The target is a MepB family protein from Arenibacter, possibly a single domain of it.

Target sequence: MPIDTCDLYITKLEMEKEGQTYEACSYELGTLKVRARRSKITPKKCGQFVTVWKRDENGQTTPFKDSDSIDLLVITSCQGSLLGQFIFPKSILVEKGIIASSKNRGKRGFRVYPPWSKPMNKTAQSTQRWQKNYFIYSEK

Starting nanobody (VHH), numbered sequentially and not by an antibody scheme: QVQLVETGGGLVQPGGSLRLSCTASGFTGNRILMTWYRQAPGKQRELVAVIIVPADLTNYTDSVRGRFTISRDNTKNMVYLQMNSLKPEDTAVYYCNVNRRRSWGQGTQVTVSS

Co-folded model of the target and the binder:
């Protein structure tokens, strides 16, 4: 399955042409526009990494913008038997500078810290602290 | 062990109102995504309404927009569905769900008959 959903009634599920390494897809939940990803564990760094970019008219990668048709970013994270999802509304992604706005350039990717992660530096700990509020564990 | 219990259904005339309630017992952790679904006889279960906390972002299927309102009470672990201007087409068993869990409650029957 390209994404892990418990909602049997999603609509307009599409695999994105790019980002297959992160299982990128989009779908609708009601009329909410969802972009979904699976984060990846990387060597030497705590937490997991996920890409969240699109291409502009010139073919260049660019962050999502607050004007883009996206309501939620859903990121599935797993590590061994631990599994869960971050459910990020656009508003928090704009506030935290992940989605571009008049105040921030946005990011093409960022790290997520599921609650089971143990980041050692203060910046990562602060990131985990706000991200925990958007995380749910999945049923096994 | 999480259990979902839907209440508040009943028999009502067209144009009437009902308020459905959902409780989750045994649940731990964040309650971020709360949804109402319904299943009419002979049809697949369909999404009715969703609320996403903490921003209280809400959305509805088109057939109920403007008539139904989803809400929640964080302190009581309650999710509600206020259903106004009910139509015979709203007749269904209504189910709630929290965080897209795979287990379902028994639902609550709503019957709108002329």
């Amino acid at each position: 399955m390209p994404i892990d959903t418990c909602d049997l009634y999603i609509t307009k599920l599409e695999m994105e042409k790019e980002g297959q390494t992160y299982e990128a897809c989009s779908y609708e939940l009601g009329t909410l526009k969802v972009r979904a990803r699976r984060s990846k564990i990387t060597p030497k760094k705590c937490g997991q990494f996920v890409t969240v970019w699109k291409r502009d008219e010139n073919g260049q990668t660019t962050p999502f913008k607050d004007s883009d048709s996206i309501d939620l970013l859903v990121i599935t994270s797993c590590q061994g038997s631990l599994l869960g999802q971050f459910i990020f509304p656009k508003s928090i992604l704009v506030e935290k500078g992940i989605i571009a706005s008049s105040k921030n350039r946005g990011k093409r990717g960022f790290r997520v810290y599921p609650p089971w992660s143990k980041p050692m530096n203060k910046t990562a700990q602060s990131t985990q602290r706000w991200q925990k509020n958007y995380f749910i564990y999945s049923e096994k | 062990q999480v259990q979902l219990v839907e209440t508040g259904g009943g028999l009502v005339q067209p144009g009437g109102s009902l308020r459905l309630s959902c409780t989750a017992s045994g649940f731990t952790g964040n309650r971020i995504l709360m949804t109402w679904y319904r299943q009419a006889p002979g049809k697949q279960r369909e999404l009715v309404a969703v609320i996403i906390v903490p921003a209280d972002l809400t959305n509805y299927t088109d057939s109920v927009r403007g008539r139904f309102t989803i809400s929640r009470d964080n302190t009581k672990n309650m999710v509600y569905l206020q259903m106004n201007s009910l139509k015979p087409e709203d007749t269904a068993v209504y189910y709630c769900n929290v965080n897209r869990r795979r287990s379902w409650g028994q639902g609550t029957q709503v019957t709108v008959s002329s």

All structures and binding outcomes described here are computational predictions, and none comes from an assay.

The first trial changes binder Ile32, in CDR1, to Leu. The isoleucine rests against target Ile87, Tyr134, Phe135 and Ile136. Once the edit is introduced, the predicted interaction weakens. Leucine reaches target Asn133 but leaves Ile87, and binder Leu47 picks up target Tyr9. Since the side chains are isomers, branching probably affects the fit in this setting. The starting design remains the template, the best design so far, on which each trial is built.

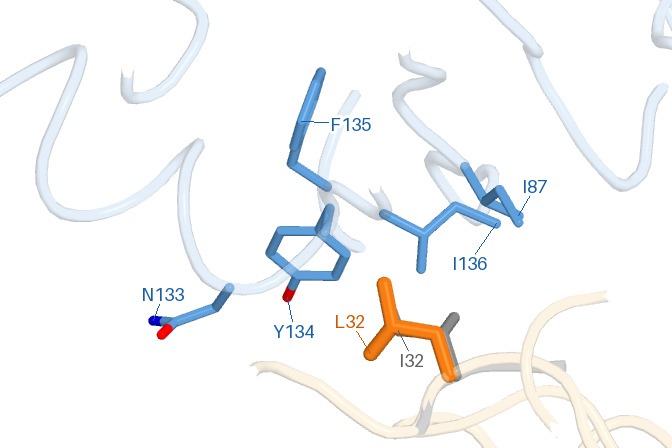
Binder Ile32 to Leu, with the old side chain gray, the new one orange, and target Ile87 and Asn133 to Ile136 blue. The close-ups each come from a single predicted structure, whose polar contacts are dashed; the text goes by what most predictions agree on, which may be fewer bonds.

Trial 2 changes binder Asn30, a CDR1 residue hydrogen-bonded to the backbone of target Lys132 and Phe135, to Val. In the prediction, this mutant looks like a step backward. Valine cannot be placed reliably. Its side chain cannot form hydrogen bonds, which may matter when nothing compensates.

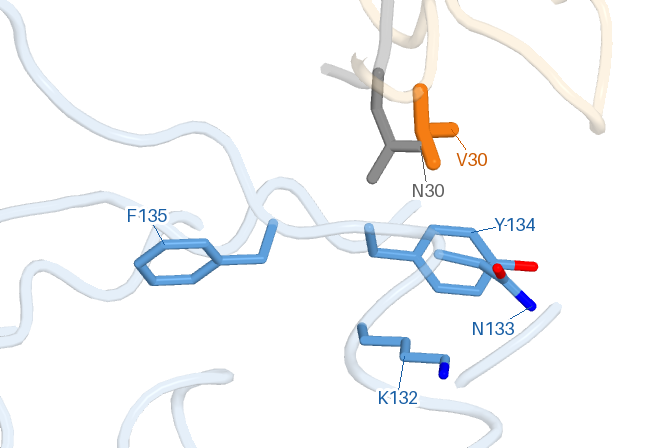
Binder Asn30 to Val, beside target Lys132 and Phe135.

Trial 3 combines binder Asn30 to Lys, at that same backbone contact, with Asn99 to Phe in CDR3, where the asparagine lies against target Ile136. The variant is predicted to bind far less tightly than the template. Neither new residue has a dependable modelled position, and the loss cannot be assigned to either edit alone.

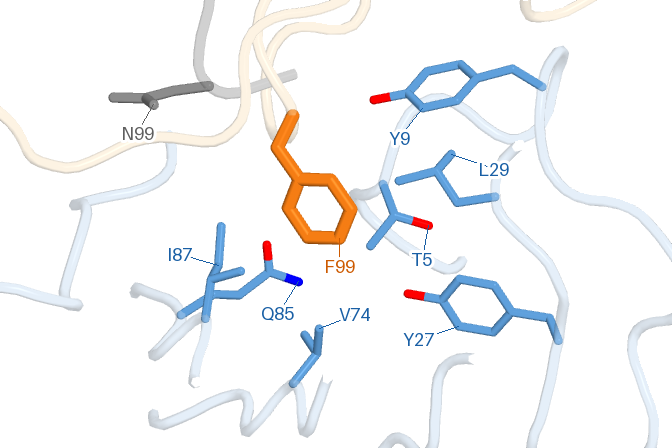
Binder Asn99 to Phe, with target Tyr9, Tyr27, Gln85 and Ile87.

Trial 4 changes binder Arg102 to Trp in CDR3. The arginine forms a salt bridge with target Asp4, and its backbone hydrogen-bonds to target Glu139. With tryptophan in place, the computed interaction persists essentially unaltered. The backbone bond survives and the new residue leans on Glu139, while binder Arg100 gains a salt bridge to target Asp7, perhaps offsetting the one lost. The edit is not kept.

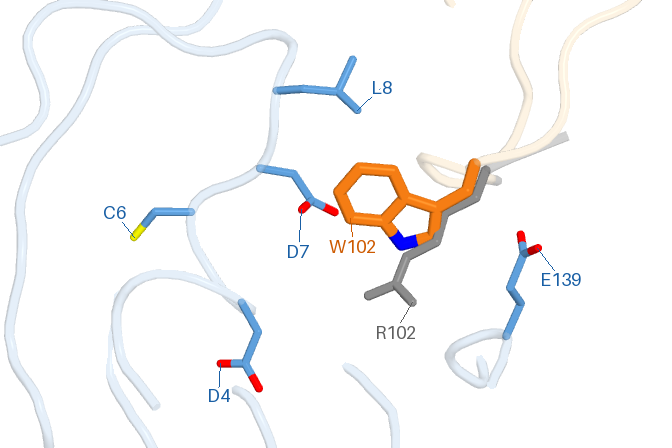
Binder Arg102 to Trp, near target Asp4, Asp7 and Glu139.

Trial 5 changes binder Leu33, which meets target Ile87 from CDR1, to Ala. The modelled mutant looks like a large step backward. Its placement is uncertain, but a methyl group is probably too short to cover this hydrophobic part of the target's strands.

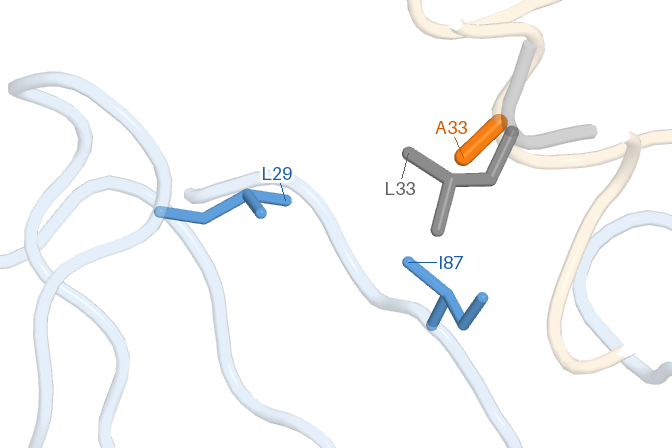
Binder Leu33 to Ala, overlaid on the template's pose, with target Leu29 and Ile87.

Trial 6 changes binder Asn59 to Asp in CDR2. The asparagine hydrogen-bonds to target Thr31 and touches both it and Leu32. The variant is predicted to bind far more tightly than the template. Aspartate keeps the hydrogen bond and the Leu32 contact, and also bonds to the Thr31 backbone. A charged carboxylate is a stronger acceptor than an amide, which plausibly suits the hydroxyl and backbone NH of this loop. This variant becomes the template.

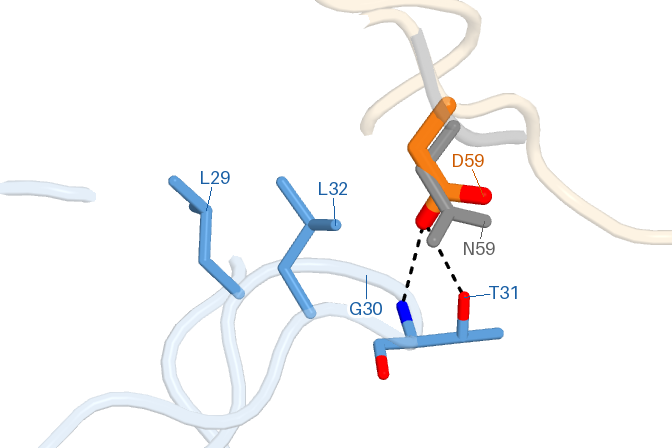
Binder Asn59 to Asp, beside target Gly30, Thr31 and Leu32.

Trial 7 pairs binder Leu33 to Arg with Asp59 to Glu. The leucine contacts target Ile87, and the aspartate target Thr31 and Leu32. Once both edits are introduced, the predicted interaction weakens sharply. Glutamate preserves the bonds to Thr31, whereas arginine leaves Ile87 and only grazes target Asp4. Some packing is gained elsewhere, but binder Arg100 loses its bond to target Tyr27. A charge at a hydrophobic site is a plausible cause, although the longer acid may also contribute.

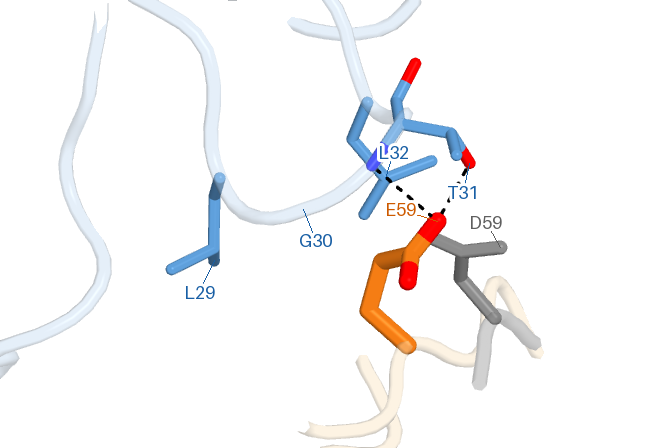
Binder Asp59 to Glu, beside target Gly30, Thr31 and Leu32.

Trial 8 changes binder Pro54, a CDR2 residue set against target Tyr134, to Phe. By computation, the mutant looks like a setback. Phenylalanine retains Tyr134 and adds target Asn133, while binder Ala55 reaches target Pro89 and binder Asp59 bonds to the backbone of target Leu32. These gains do not explain the result; proline's rigidity may help shape the loop.

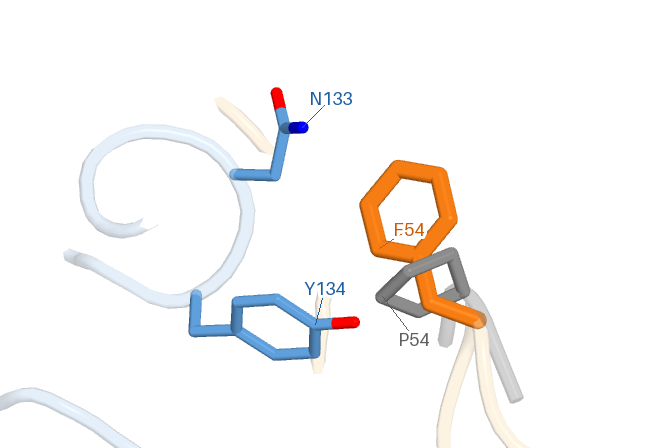
Binder Pro54 to Phe, with target Asn133 and Tyr134.

Trial 9 combines binder Ile32 to Leu with Ser103 to Lys in CDR3. The isoleucine contacts target Ile87 and Tyr134 through Ile136, and the serine just brushes target Glu139. The variant is expected to bind about as tightly as the template. Leucine again trades target Ile87 for Asn133, lysine finds no lasting partner, and binder Leu33 also loses Ile87. Either Lys103 or the binder's Asp59 might account for the difference from the first trial. Neither edit is kept.

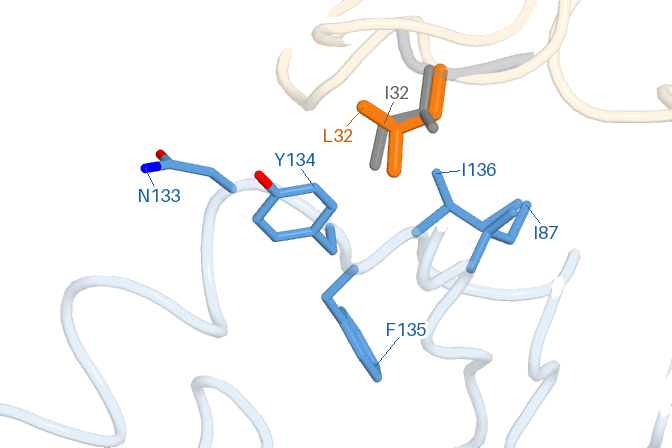
Binder Ile32 to Leu, among target Ile87, Asn133, Tyr134 and Ile136.

Trial 10 changes binder Leu57, which sits against target Leu32 from CDR2, to Tyr. With this edit, the modelled interaction weakens greatly. Tyrosine still touches Leu32, so the contacts offer no explanation. The site may accommodate an aliphatic side chain more readily than a bulky ring with a polar tip.

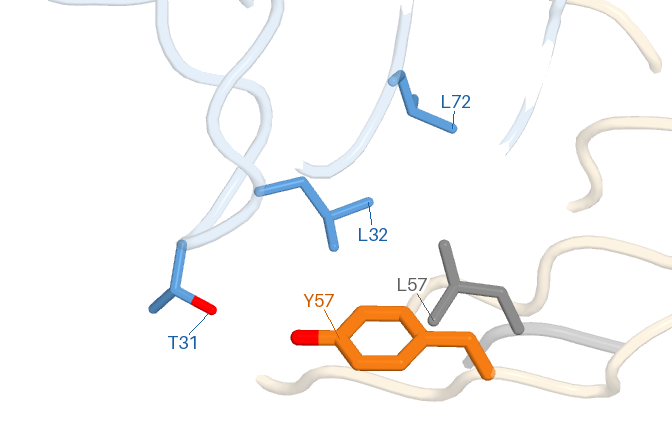
Binder Leu57 to Tyr, near target Thr31, Leu32 and Leu72.

Trial 11 changes binder Ala55 to Ile in CDR2, where alanine makes only glancing contact with target Pro89 and Ser91. The mutant looks neutral in the prediction. Isoleucine settles against Pro89, but this contact seems too peripheral to matter, and the template keeps alanine.

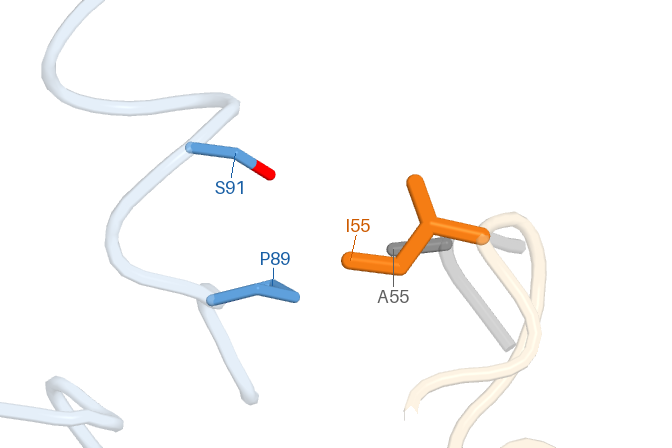
Binder Ala55 to Ile, with target Pro89 and Ser91.

Trial 12 changes binder Arg100 to Lys in CDR3. The arginine touches target Asp7 and hydrogen-bonds to target Tyr27. The variant is computed to bind about as tightly as the template. Lysine bonds to target Gln85 and the Asp4 backbone and contacts target Leu8 and Ile136. Binder Asp59 gains a bond to the backbone of target Leu32, as binder Asn30 loses its bond to target Phe135. Either flexible cation can apparently find partners here, and arginine stays.

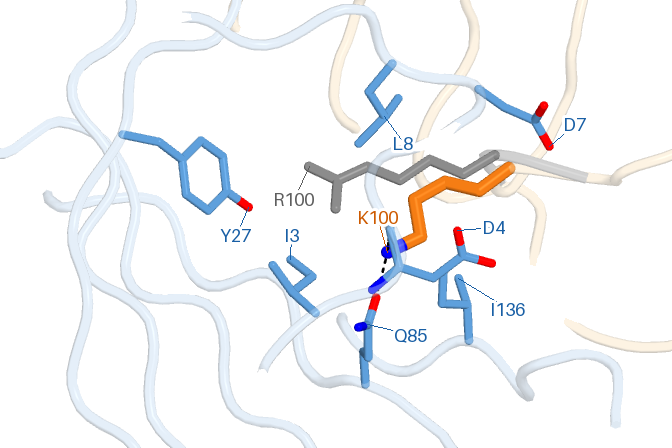
Binder Arg100 to Lys, among target Asp4, Asp7, Tyr27 and Gln85.

Trial 13 changes binder Val50, a CDR2 residue that scarcely reaches target Leu32, to Leu. Once the edit is introduced, the predicted interaction strengthens. Leucine lies against target Leu29, although binder Leu33 loses target Ile87 and binder Arg100 its bond to target Tyr27. The longer side chain probably fills hydrophobic space that valine leaves open. Leu50 joins Asp59 in the template.

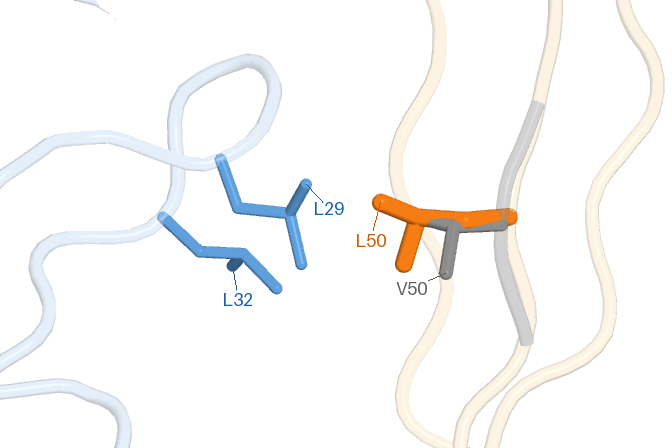
Binder Val50 to Leu, facing target Leu29 and Leu32.

Trial 14 changes binder Asp59 to Asn. The aspartate bonds to the side chain and backbone of target Thr31 and packs against Thr31 and Leu32. The modelled mutant looks like a step backward. Asparagine makes the same hydrogen bonds and loses only the packing against Thr31, suggesting that the strength of those bonds matters as well as their presence.

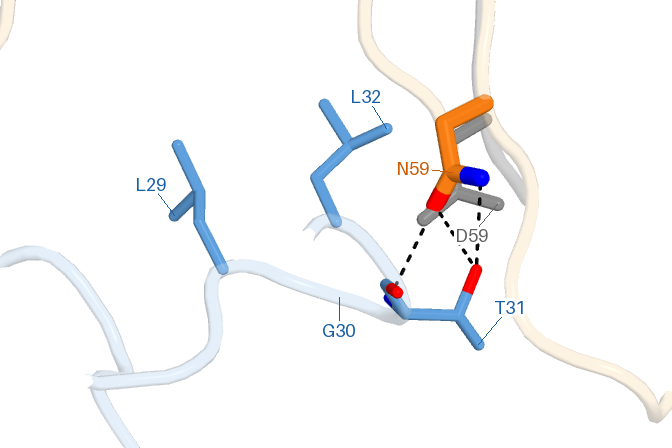
Binder Asp59 to Asn, beside target Thr31 and Leu32.

Trial 15 changes binder Asp59 to Tyr, at the same contact with target Thr31 and Leu32. The variant is predicted to bind far less tightly than the template. Tyrosine lies over target Gly30 and Thr31 without hydrogen bonding. Binder Arg45 also loses target Tyr9, and binder Arg100 its bond to target Gln85. Packing by a ring apparently cannot replace the polar anchor.

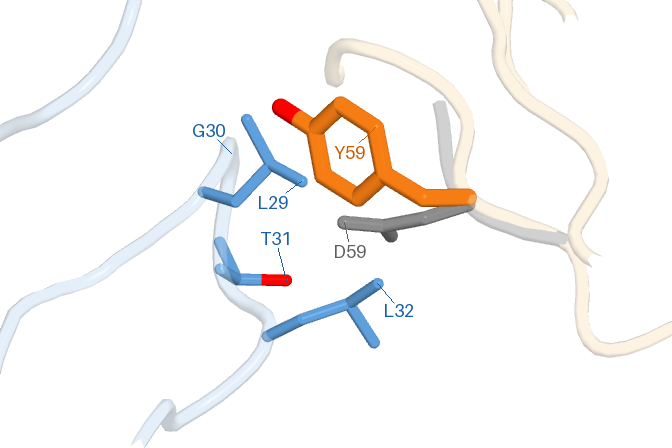
Binder Asp59 to Tyr, beside target Gly30, Thr31 and Leu32.

Trial 16 pairs binder Arg31 to Leu in CDR1 with Leu57 to Ile. The arginine has no stable target contact, and Leu57 touches target Leu32. With both edits present, the computed interaction strengthens. Binder Leu31 remains unengaged, while Ile57 holds target Leu32 and adds Pro89. Binder Thr28 gains target Tyr137, and binder Leu33 and Arg100 recover target Ile87 and Tyr27, respectively. Binder Asn30 gives up its bonds to the target backbone, and binder Ile32 leaves Ile87. Better packing at position 57, a shift in CDR1, or both could be responsible. Both edits enter the template.

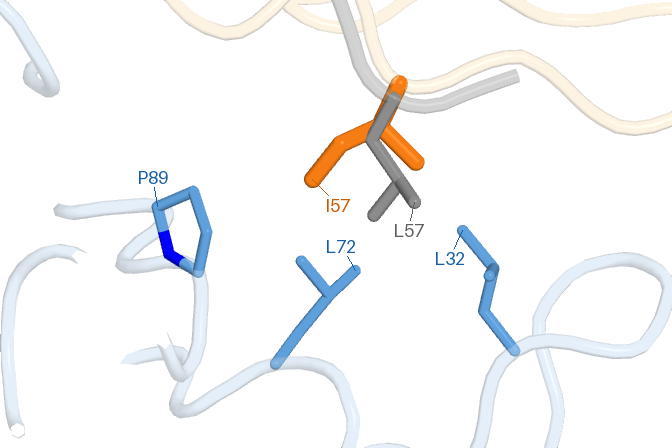
Binder Leu57 to Ile, with target Leu32, Leu72 and Pro89.

Trial 17 combines binder Gly29 to Ser in CDR1 with Asp59 to Asn. The glycine skims target Tyr137, and the aspartate engages target Thr31 and Leu32. In the prediction, the double mutant looks like a setback. Serine contacts Tyr137 as binder Thr28 loses it, and asparagine retains the aspartate's contacts. The result fits the earlier preference for a carboxylate, though the serine's effect is not isolated.

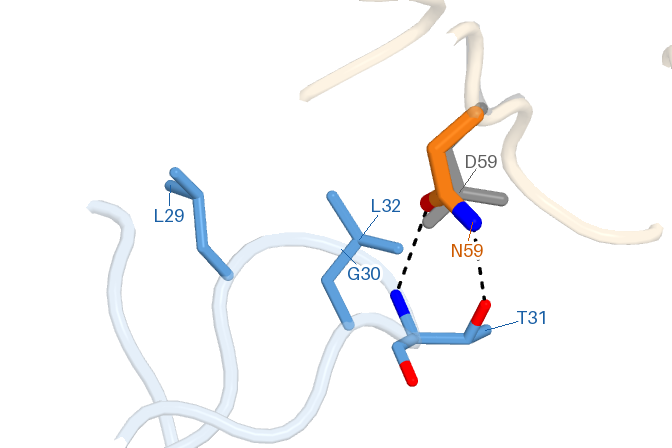
Binder Asp59 to Asn, with target Leu29 through Leu32.

Trial 18 changes binder Thr28, which rests on target Tyr137 from CDR1, to His. The variant is expected to bind about as tightly as the template. Histidine meets the same tyrosine, suggesting that this contact tolerates different shapes. Threonine is retained.

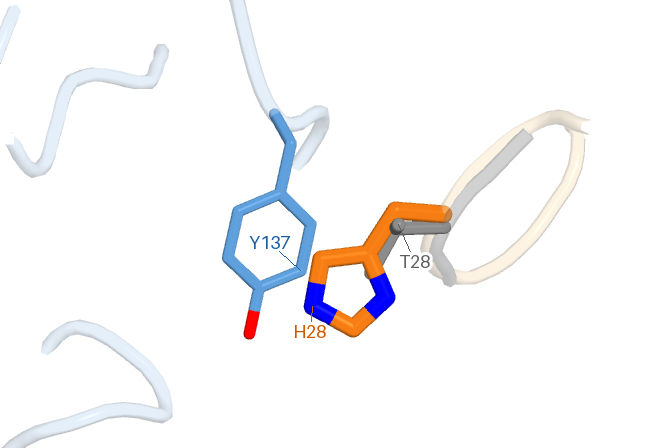
Binder Thr28 to His, against target Tyr137.

The best design overall is the template from trial 16, which carries Arg31 to Leu, Val50 to Leu, Leu57 to Ile and Asn59 to Asp. It is predicted to bind far better than the starting nanobody, and its interface is modelled with confidence.

Final sequence: QVQLVETGGGLVQPGGSLRLSCTASGFTGNLILMTWYRQAPGKQRELVALIIVPADITDYTDSVRGRFTISRDNTKNMVYLQMNSLKPEDTAVYYCNVNRRRSWGQGTQVTVSS

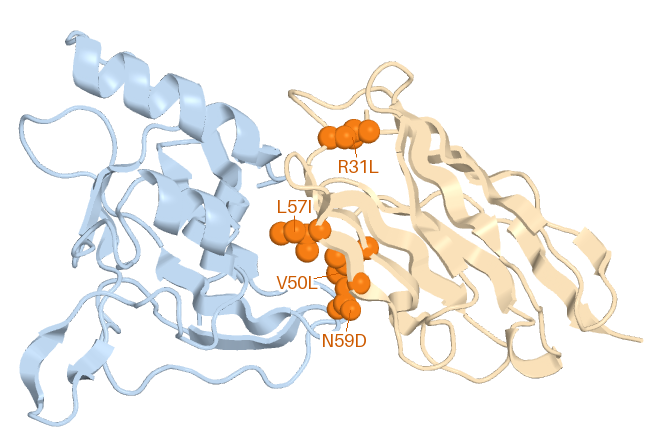
The final complex, with the target pale blue, the binder pale orange and side chains that differ from the start as orange spheres.

The predictions favor a binder that covers the target's hydrophobic strands with aliphatic side chains and anchors the adjacent loop with a short acid. The clearest preference is for aspartate at binder position 59, bonded to the side chain and backbone of target Thr31. Binder Leu33, Leu50, Ile52 and Ile57 cover target Leu29, Leu32, Leu72, Ile87 and Pro89, while binder Ile32 and Pro54 meet the patch around target Tyr134. In CDR3, binder Arg100 and Arg101 form salt bridges with target Asp7 and Glu139, respectively, and the binder's framework residues Tyr37, Arg45 and Trp104 gather around target Tyr9. Binder positions 28, 55, 100 and 102 accept the edits tried without predicted benefit.

The predictions disfavor asparagine and especially tyrosine at binder position 59, alanine at 33, and the aromatic rings tried at 54 and 57. Valine at 30 and leucine at 32 are also unfavorable as single edits to the starting design, while arginine at 33, glutamate at 59, lysine at 30 and phenylalanine at 99 are suspect only from paired edits. Modest adjustments of length, branching and charge appear to suit this surface better than added aromatic bulk.